Side-chain replacements in a minibinder against a bacterial DUF2089 domain-containing protein

The target is a bacterial DUF2089 domain-containing protein.

Target sequence: MPPAHANHPLLSLDQEDLDLIMALVLEGSSLKGLASRMGVSYPTIRSRLDRVIDRLREALEGRQPDPLREMLADLVDRGQLNGNLARRILTVADDRSQLDQHTDRGTT

Starting binder sequence: SPISPEEAEDIARDFVEKRLETYSAEEVERGIDDLIEAIEEELRRAEAAGGSEEDREEAQQARNLLRILFAGRRMIRELIAQ

Co-folded model of the target and the binder:
């Protein structure tokens, strides 16, 4: 099992949401087939899928540079860092991330 | 005023434990490494510019923050090594 999957945003979903996604893929992305297999109406399965999509989007957005942003916010809340300095640190970190992408060719 | 080592370790422990509820140890370690590098760069710029009392206080906040993050990095690296 590849270690890269251990913290995939998809795996942040609870078991019931993951089971729904797996079942949909096994039904070849047929919502009607999935609804029939689960014994529920098509609108019911569509509503459940929409909620899973919303949760996945929140998890994906919440994980995108969120350790760094959450760390900074937490430190501001604890009084260890003022908000102005926190924004400058975040800007430097974001700039470094973009520079690293542009310099990947130069590090060989 | 410089943060005590005990205070830095207490903050770091709680901080790391909270992040691990959402992220992998490797993601937390990378976030801490990225923060340390960004803070060190900002600290060098602020010390080179020098002068105002606000700049000196911000530099001290940055040094305290580095102390906390160094402790957190040690904790997360010990966890990964297990």

All structures and binding effects described here are computed, not measured.

The first mutant combines Ile11Asn in binder helix 1 with Ala38Leu in helix 2. In the starting design, Ile11 rests against target Gln80, and Ala38 against target Val92 and Ala93. Predicted binding is essentially unchanged, so the start remains the running best. Asn11 hydrogen-bonds to Gln80 and Leu38 reaches target Leu68, Ile89 and Val92, while binder Ile39 and Glu41 lose packing contacts. These gains and losses may cancel.

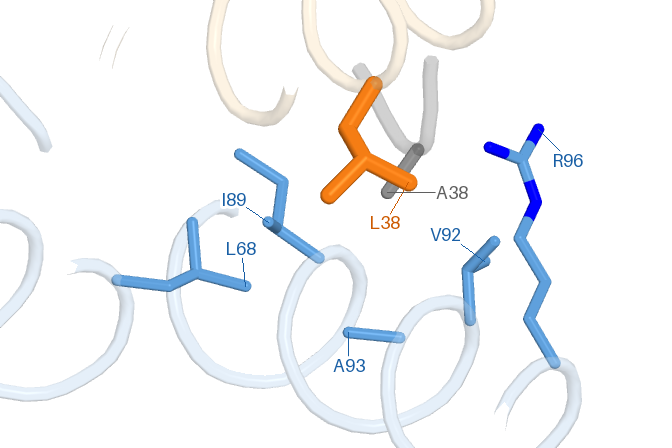
Ala38Leu, with the old side chain in gray, the new one in orange, and target Leu68, Ile89, Val92 and Ala93 in blue. Here and below, any dashes link polar atoms that lie close in one sampled model; the discussion ignores those that don't recur across predictions.

Arg19Met, in binder helix 1, replaces an arginine that lies against target Glu70 and Met71 and forms salt bridges with Glu70 and Asp74. Predicted affinity rises, and the mutant becomes the running best. Met19 touches all three residues, binder Tyr23 gains a hydrogen bond to the backbone of target Pro65, and binder Lys18 is no longer near the like-charged target Arg78. Flexible nonpolar packing and these adjustments apparently outweigh the lost salt bridges.

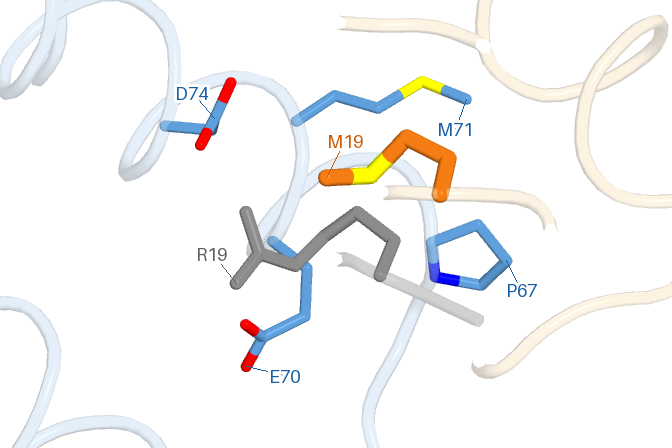
Arg19Met beside target Pro67, Glu70, Met71 and Asp74.

In binder helix 3, Gln61Leu removes an amide that contacts target Gln80 and Leu81 and hydrogen-bonds to the side chain and backbone of Asn82. Predicted binding is weaker. Leu61 touches the same residues without hydrogen bonds, and the binder shifts, separating its Met19 from target Met71. Leucine's shape may fit poorly in the earlier arrangement.

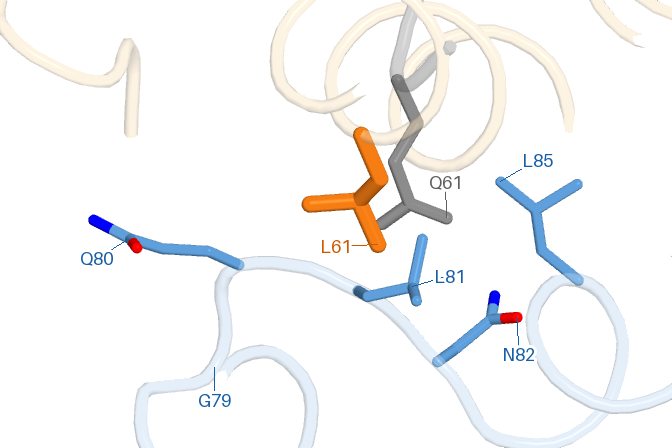
Gln61Leu with target Gln80, Leu81, Asn82 and Leu85.

Gln61Asn shortens the same binder glutamine, keeping the amide group with which it engages target Asn82. The predicted effect is negative, and Gln61 stays. Asn61 contacts only target Leu81, and the binder again shifts, so an amide on a shorter arm seems unable to preserve the fit.

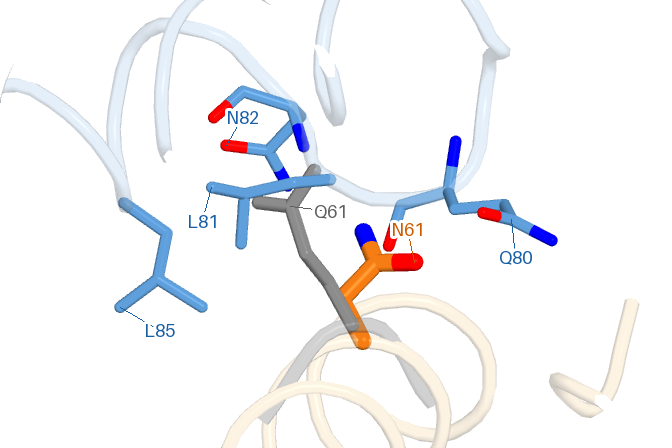
Gln61Asn near target Gln80, Leu81 and Asn82, with the old binder overlaid on the new pose.

Phe15Met exchanges an aromatic ring in binder helix 1 that sits against target Met71, Asp74 and Leu75. Predicted binding is improved, and Met15 joins Met19 in the running best. The methionine retains Met71 and Leu75, and binder Ile68 gains contact with Leu75, although binder Tyr23 and Gln61 lose hydrogen bonds to the target backbone. A slimmer, flexible side chain may let the helices settle more comfortably on this nonpolar patch.

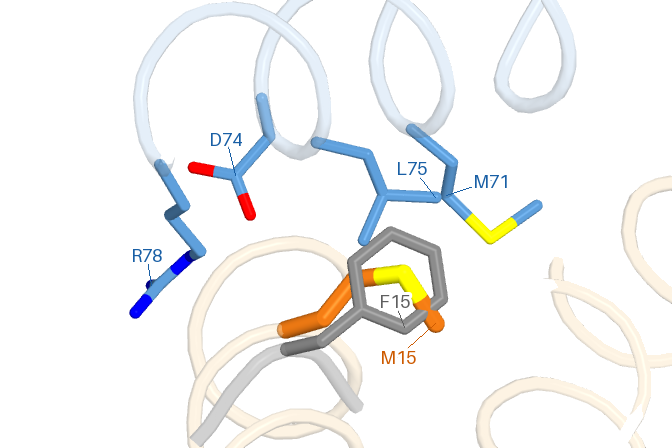
Phe15Met among target Met71, Asp74, Leu75 and Arg78.

The next mutant pairs Met19Tyr with Glu41Trp. Binder Met19 touches target Glu70 and Met71, while Glu41, in helix 2, touches target Val92 and forms a salt bridge with Arg96. Predicted affinity falls sharply. Tyr19 adds hydrogen bonds to target Asp74 and the Glu70 backbone, but Trp41 keeps only Val92, and binder Ile68 leaves target Leu75. The lost charge pair or the bulk of either ring could be responsible.

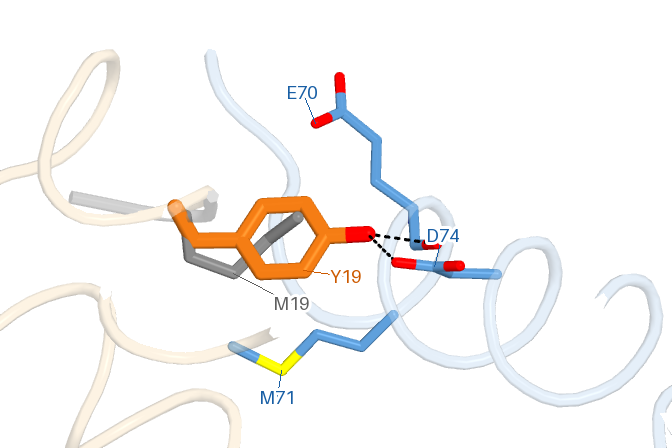
Met19Tyr by target Glu70, Met71 and Asp74, with the old binder overlaid on the new pose.

Leu35Glu puts an acid into binder helix 2 where leucine meets target Leu68. By the model, this mutant is much less likely to bind. No reliable bound arrangement emerges, so new contacts cannot be assigned. The probable cause is the cost of stripping water from a carboxylate to place it against a hydrophobic surface.

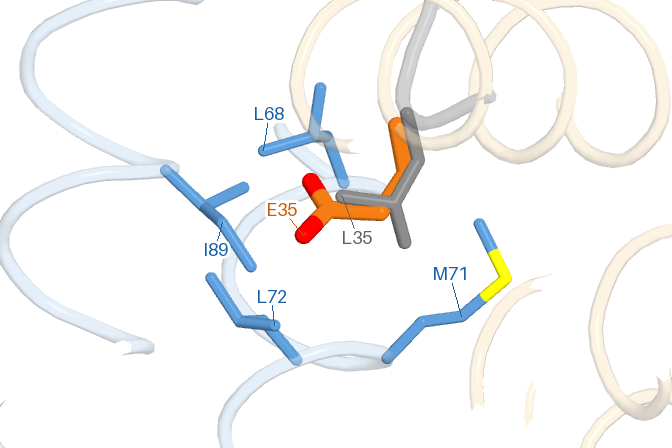
Leu35Glu superimposed on the earlier pose, with target Leu68, Met71, Leu72 and Ile89.

One turn along the binder helix, Ile39Met replaces a branched side chain that touches target Ile89. Predicted binding is greatly reduced. Met39 still touches Ile89, and binder Gln61 gains a hydrogen bond to target Asn82, so the contacts do not explain the loss. Isoleucine's compact shape may matter for packing within the binder.

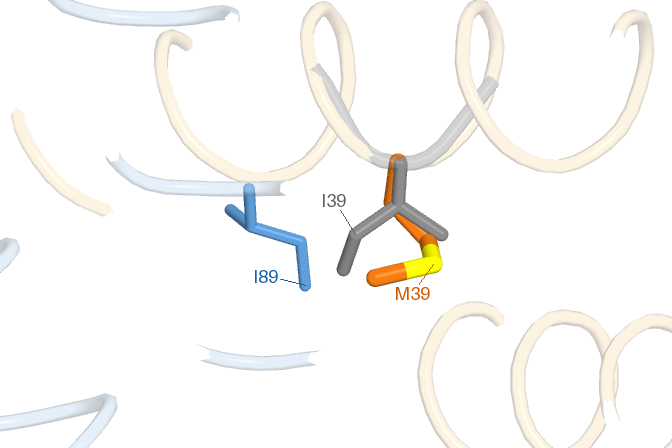
Ile39Met next to target Ile89, with the old binder overlaid on the new pose.

Ile39Arg and Arg45Ile come together in binder helix 2, where Ile39 contacts target Ile89 and Arg45 lies near the like-charged target Arg88. The predicted effect is strongly negative, and the binder cannot be placed with confidence. Burying a charge at position 39 plausibly outweighs any relief of repulsion at 45, although the two effects are not separated.

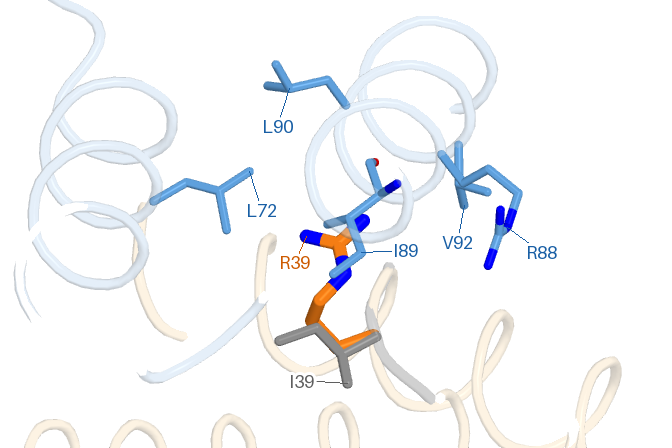
Ile39Arg superimposed on the earlier pose, with target Leu72, Arg88, Ile89 and Val92.

Ala38Tyr enlarges the small binder residue facing target Val92 and Ala93. Predicted binding is far weaker. Tyr38 hydrogen-bonds to target Arg88 and lies against Ile89 and Val92, but binder Glu41 loses both Val92 and its salt bridge to target Arg96, and binder Glu42 loses its packing against Arg88. Since leucine is tolerated here alongside Ile11Asn, the trouble may be the longer, rigid ring displacing its neighbors.

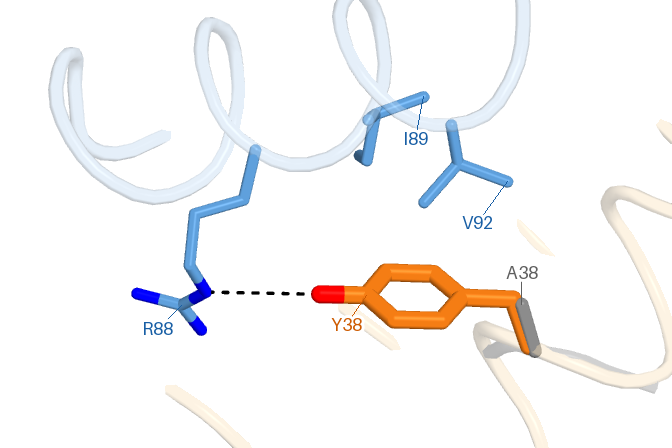
Ala38Tyr by target Arg88, Ile89 and Val92, with the old binder overlaid on the new pose.

Another mutant carries Ile32Tyr and Gln61Trp. In the running best, Ile32 of helix 2 contacts target Met71, and Gln61 only grazes target Gln80, Leu81, Asn82 and Leu85. Predicted affinity falls. Tyr32 keeps Met71, and Trp61 spreads over Gln80, Leu81 and Leu85. The contacts offer no clear explanation, and neither ring can be blamed alone.

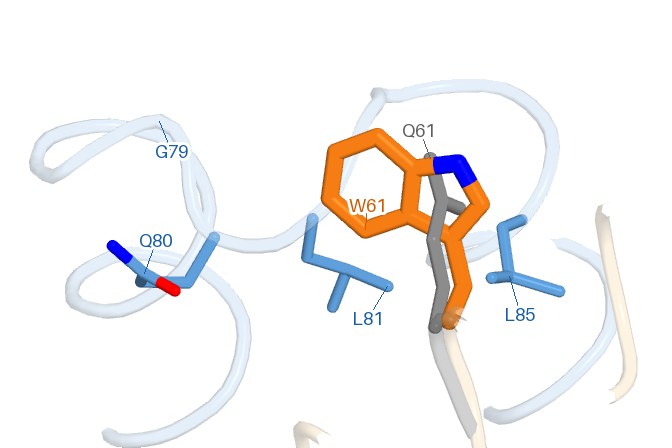
Gln61Trp near target Gln80, Leu81 and Leu85, with the old binder overlaid on the new pose.

Tyr23Asp is combined with Glu37Tyr. Tyr23, in a binder loop, covers target Pro65, Asp66, Pro67 and Glu70, while Glu37 in helix 2 forms a salt bridge with target Arg96. Predicted binding is about the same, and neither replacement is kept. Asp23 has no lasting target contact, Tyr37 lies against target Val92 and Arg96, and the binder shifts, moving its Met15 from target Met71 to Leu68. New packing may compensate for what is lost.

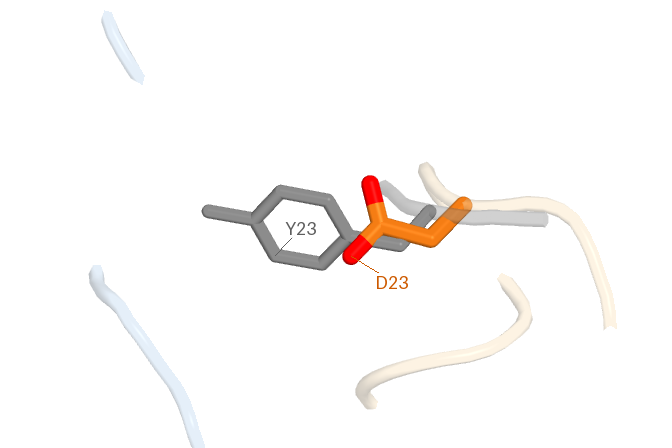
Tyr23Asp, with the old binder overlaid on the new pose and no target residue near enough to draw.

Tyr23Phe removes just the hydroxyl from the binder ring that covers target Pro65, Asp66, Pro67 and Glu70. The predicted effect is neutral, and tyrosine stays. Phe23 makes the same contacts, suggesting that the hydroxyl contributes little.

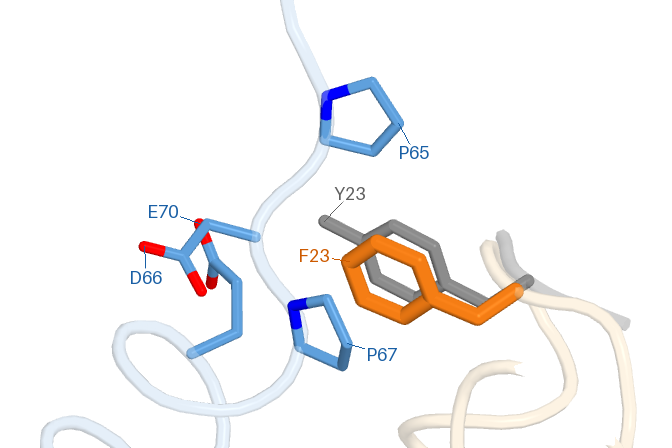
Tyr23Phe against target Pro65, Asp66, Pro67 and Glu70.

Leu35Ile and Glu42Tyr both alter binder helix 2. Leu35 meets target Leu68, and Glu42 touches target Leu85 and forms a salt bridge with Arg88. Predicted affinity falls steeply. Ile35 contacts target Leu68, Met71 and Leu72, and Tyr42 stays against Leu85 and Arg88, but the salt bridge is gone, as is that between binder Glu41 and target Arg96. Lost charge pairing is a plausible cause, though altered branching at position 35 may contribute.

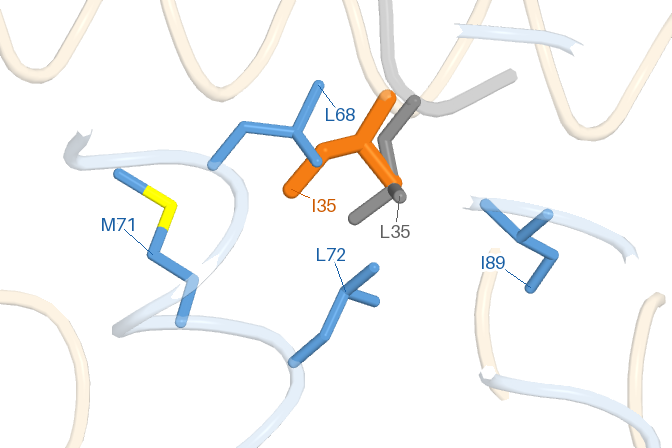
Leu35Ile among target Leu68, Met71, Leu72 and Ile89.

Ile11Gln places a polar side chain where binder helix 1 rests on target Gln80. The model rates this mutant less likely to bind. Gln11 keeps Gln80 and hydrogen-bonds to target Arg78, but binder Met15 and Ile68 both lose target Leu75. The new bond seems a poor trade for that nonpolar packing.

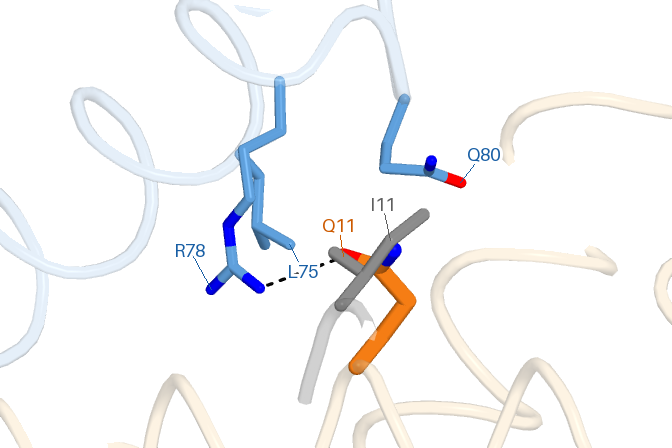
Ile11Gln with target Leu75, Arg78 and Gln80.

Glu58Asp and Gln61Thr shorten two side chains in binder helix 3. Glu58 forms a salt bridge with target Arg88, while Gln61 makes only glancing contact around target Leu81. Predicted binding is stronger, and both replacements enter the running best. Asp58 preserves the salt bridge and adds target Leu85, Thr61 sits against Leu81 and Leu85, and binder Glu42 gains target Ile89. The shorter side chains may allow a snugger fit, but the credit belongs to the pair.

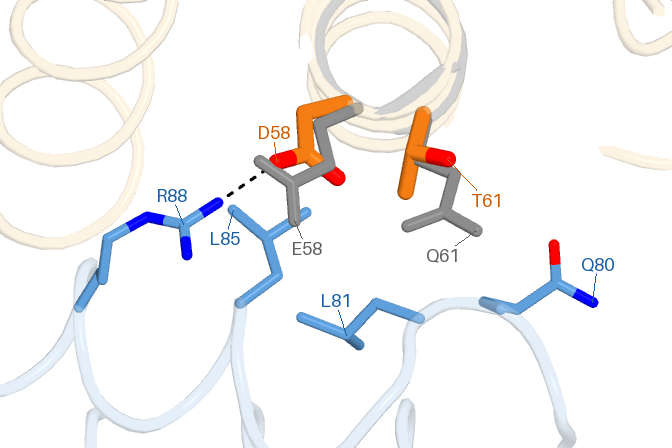
Gln61Thr and Glu58Asp by target Gln80, Leu81, Leu85 and Arg88, with the old binder overlaid on the new pose.

On this background, Leu35Val is paired with Leu65Lys. Binder Leu35 now contacts target Leu68 and Leu72, and Leu65 in helix 3 contacts target Leu75 and Leu81. Predicted binding is severely reduced, with no dependable placement of the binder. Lysine probably brings charge into a hydrophobic patch, and valine may leave a gap; either could account for the result.

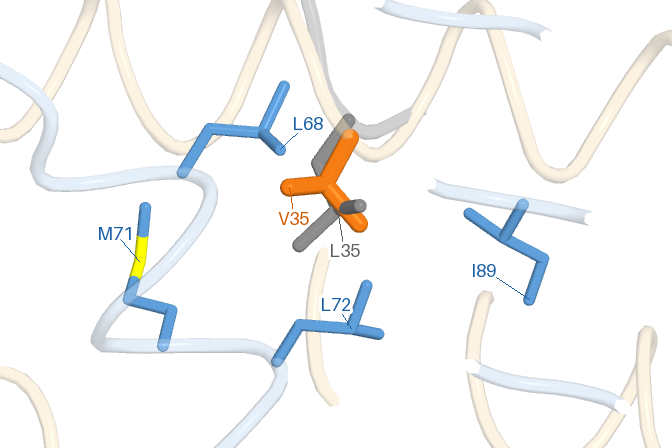
Leu35Val superimposed on the earlier pose, with target Leu68, Met71, Leu72 and Ile89.

Ser24Gln changes a binder loop residue that has no persistent contact with the target. Predicted affinity holds about level, and serine is retained. Gln24 also finds no stable partner, which probably explains the indifference.

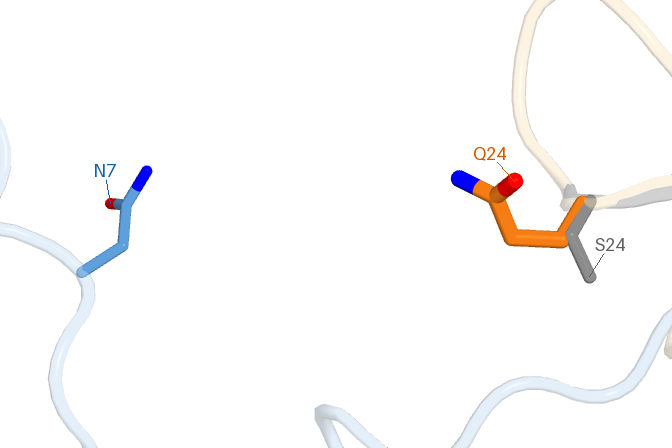
Ser24Gln with target Asn7.

Ala38Ser adds a hydroxyl to the binder side chain facing target Val92 and Ala93. Predicted binding is effectively unchanged, so alanine stays. Ser38 keeps both contacts and appears small enough to fit the same space.

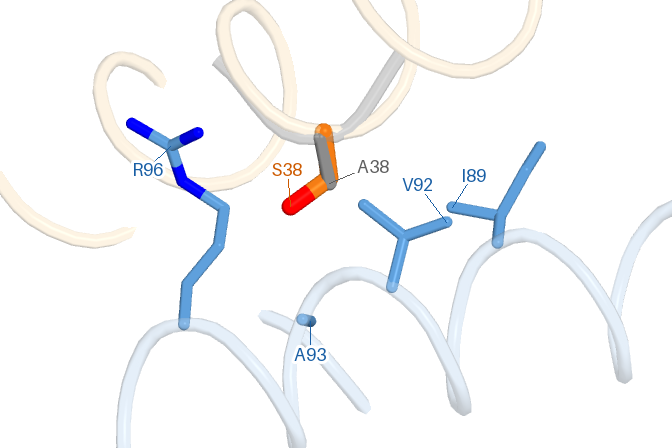
Ala38Ser beside target Ile89, Val92, Ala93 and Arg96.

The best design overall carries Phe15Met, Arg19Met, Glu58Asp and Gln61Thr. Its predicted binding is far stronger than that of the start, and its interface is modelled with confidence.

Best binder sequence: SPISPEEAEDIARDMVEKMLETYSAEEVERGIDDLIEAIEEELRRAEAAGGSEEDREDAQTARNLLRILFAGRRMIRELIAQ

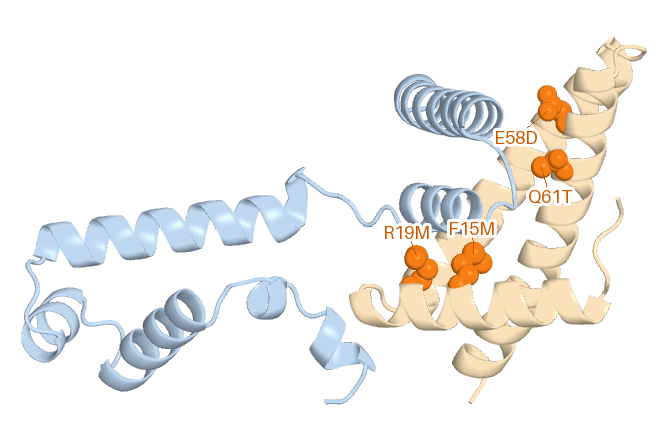
The whole final complex, with the target in pale blue, the binder in pale orange and the side chains that differ from the start as orange spheres.

Against this target, the predictions favor a center of well-fitted aliphatic side chains. Methionines at binder positions 15 and 19 suit the surface around target Met71, and each improves predicted binding as a single replacement. Binder Leu35 covers target Leu68 and Leu72, binder Ile39 meets target Ile89, and binder Leu65 and Ile68 share target Leu75. Shape appears to count as well as hydrophobicity, since even methionine is strongly disfavored at position 39.

Around that center, the predictions favor acidic residues facing the target's arginines, notably binder Glu41 opposite Arg96 and binder Glu42 and Asp58 opposite Arg88, with Asp58 accompanied by a compact threonine at 61. Alanine or serine suffices at binder position 38, and loop positions 23 and 24 tolerate the replacements tried. The predictions argue against charge at binder positions 35, 39 and probably 65, against tyrosine at 38, and against leucine or asparagine at 61. They also disfavor new hydrogen bonds that come at the expense of packing on target Leu75 or of the salt bridge between binder Glu41 and target Arg96.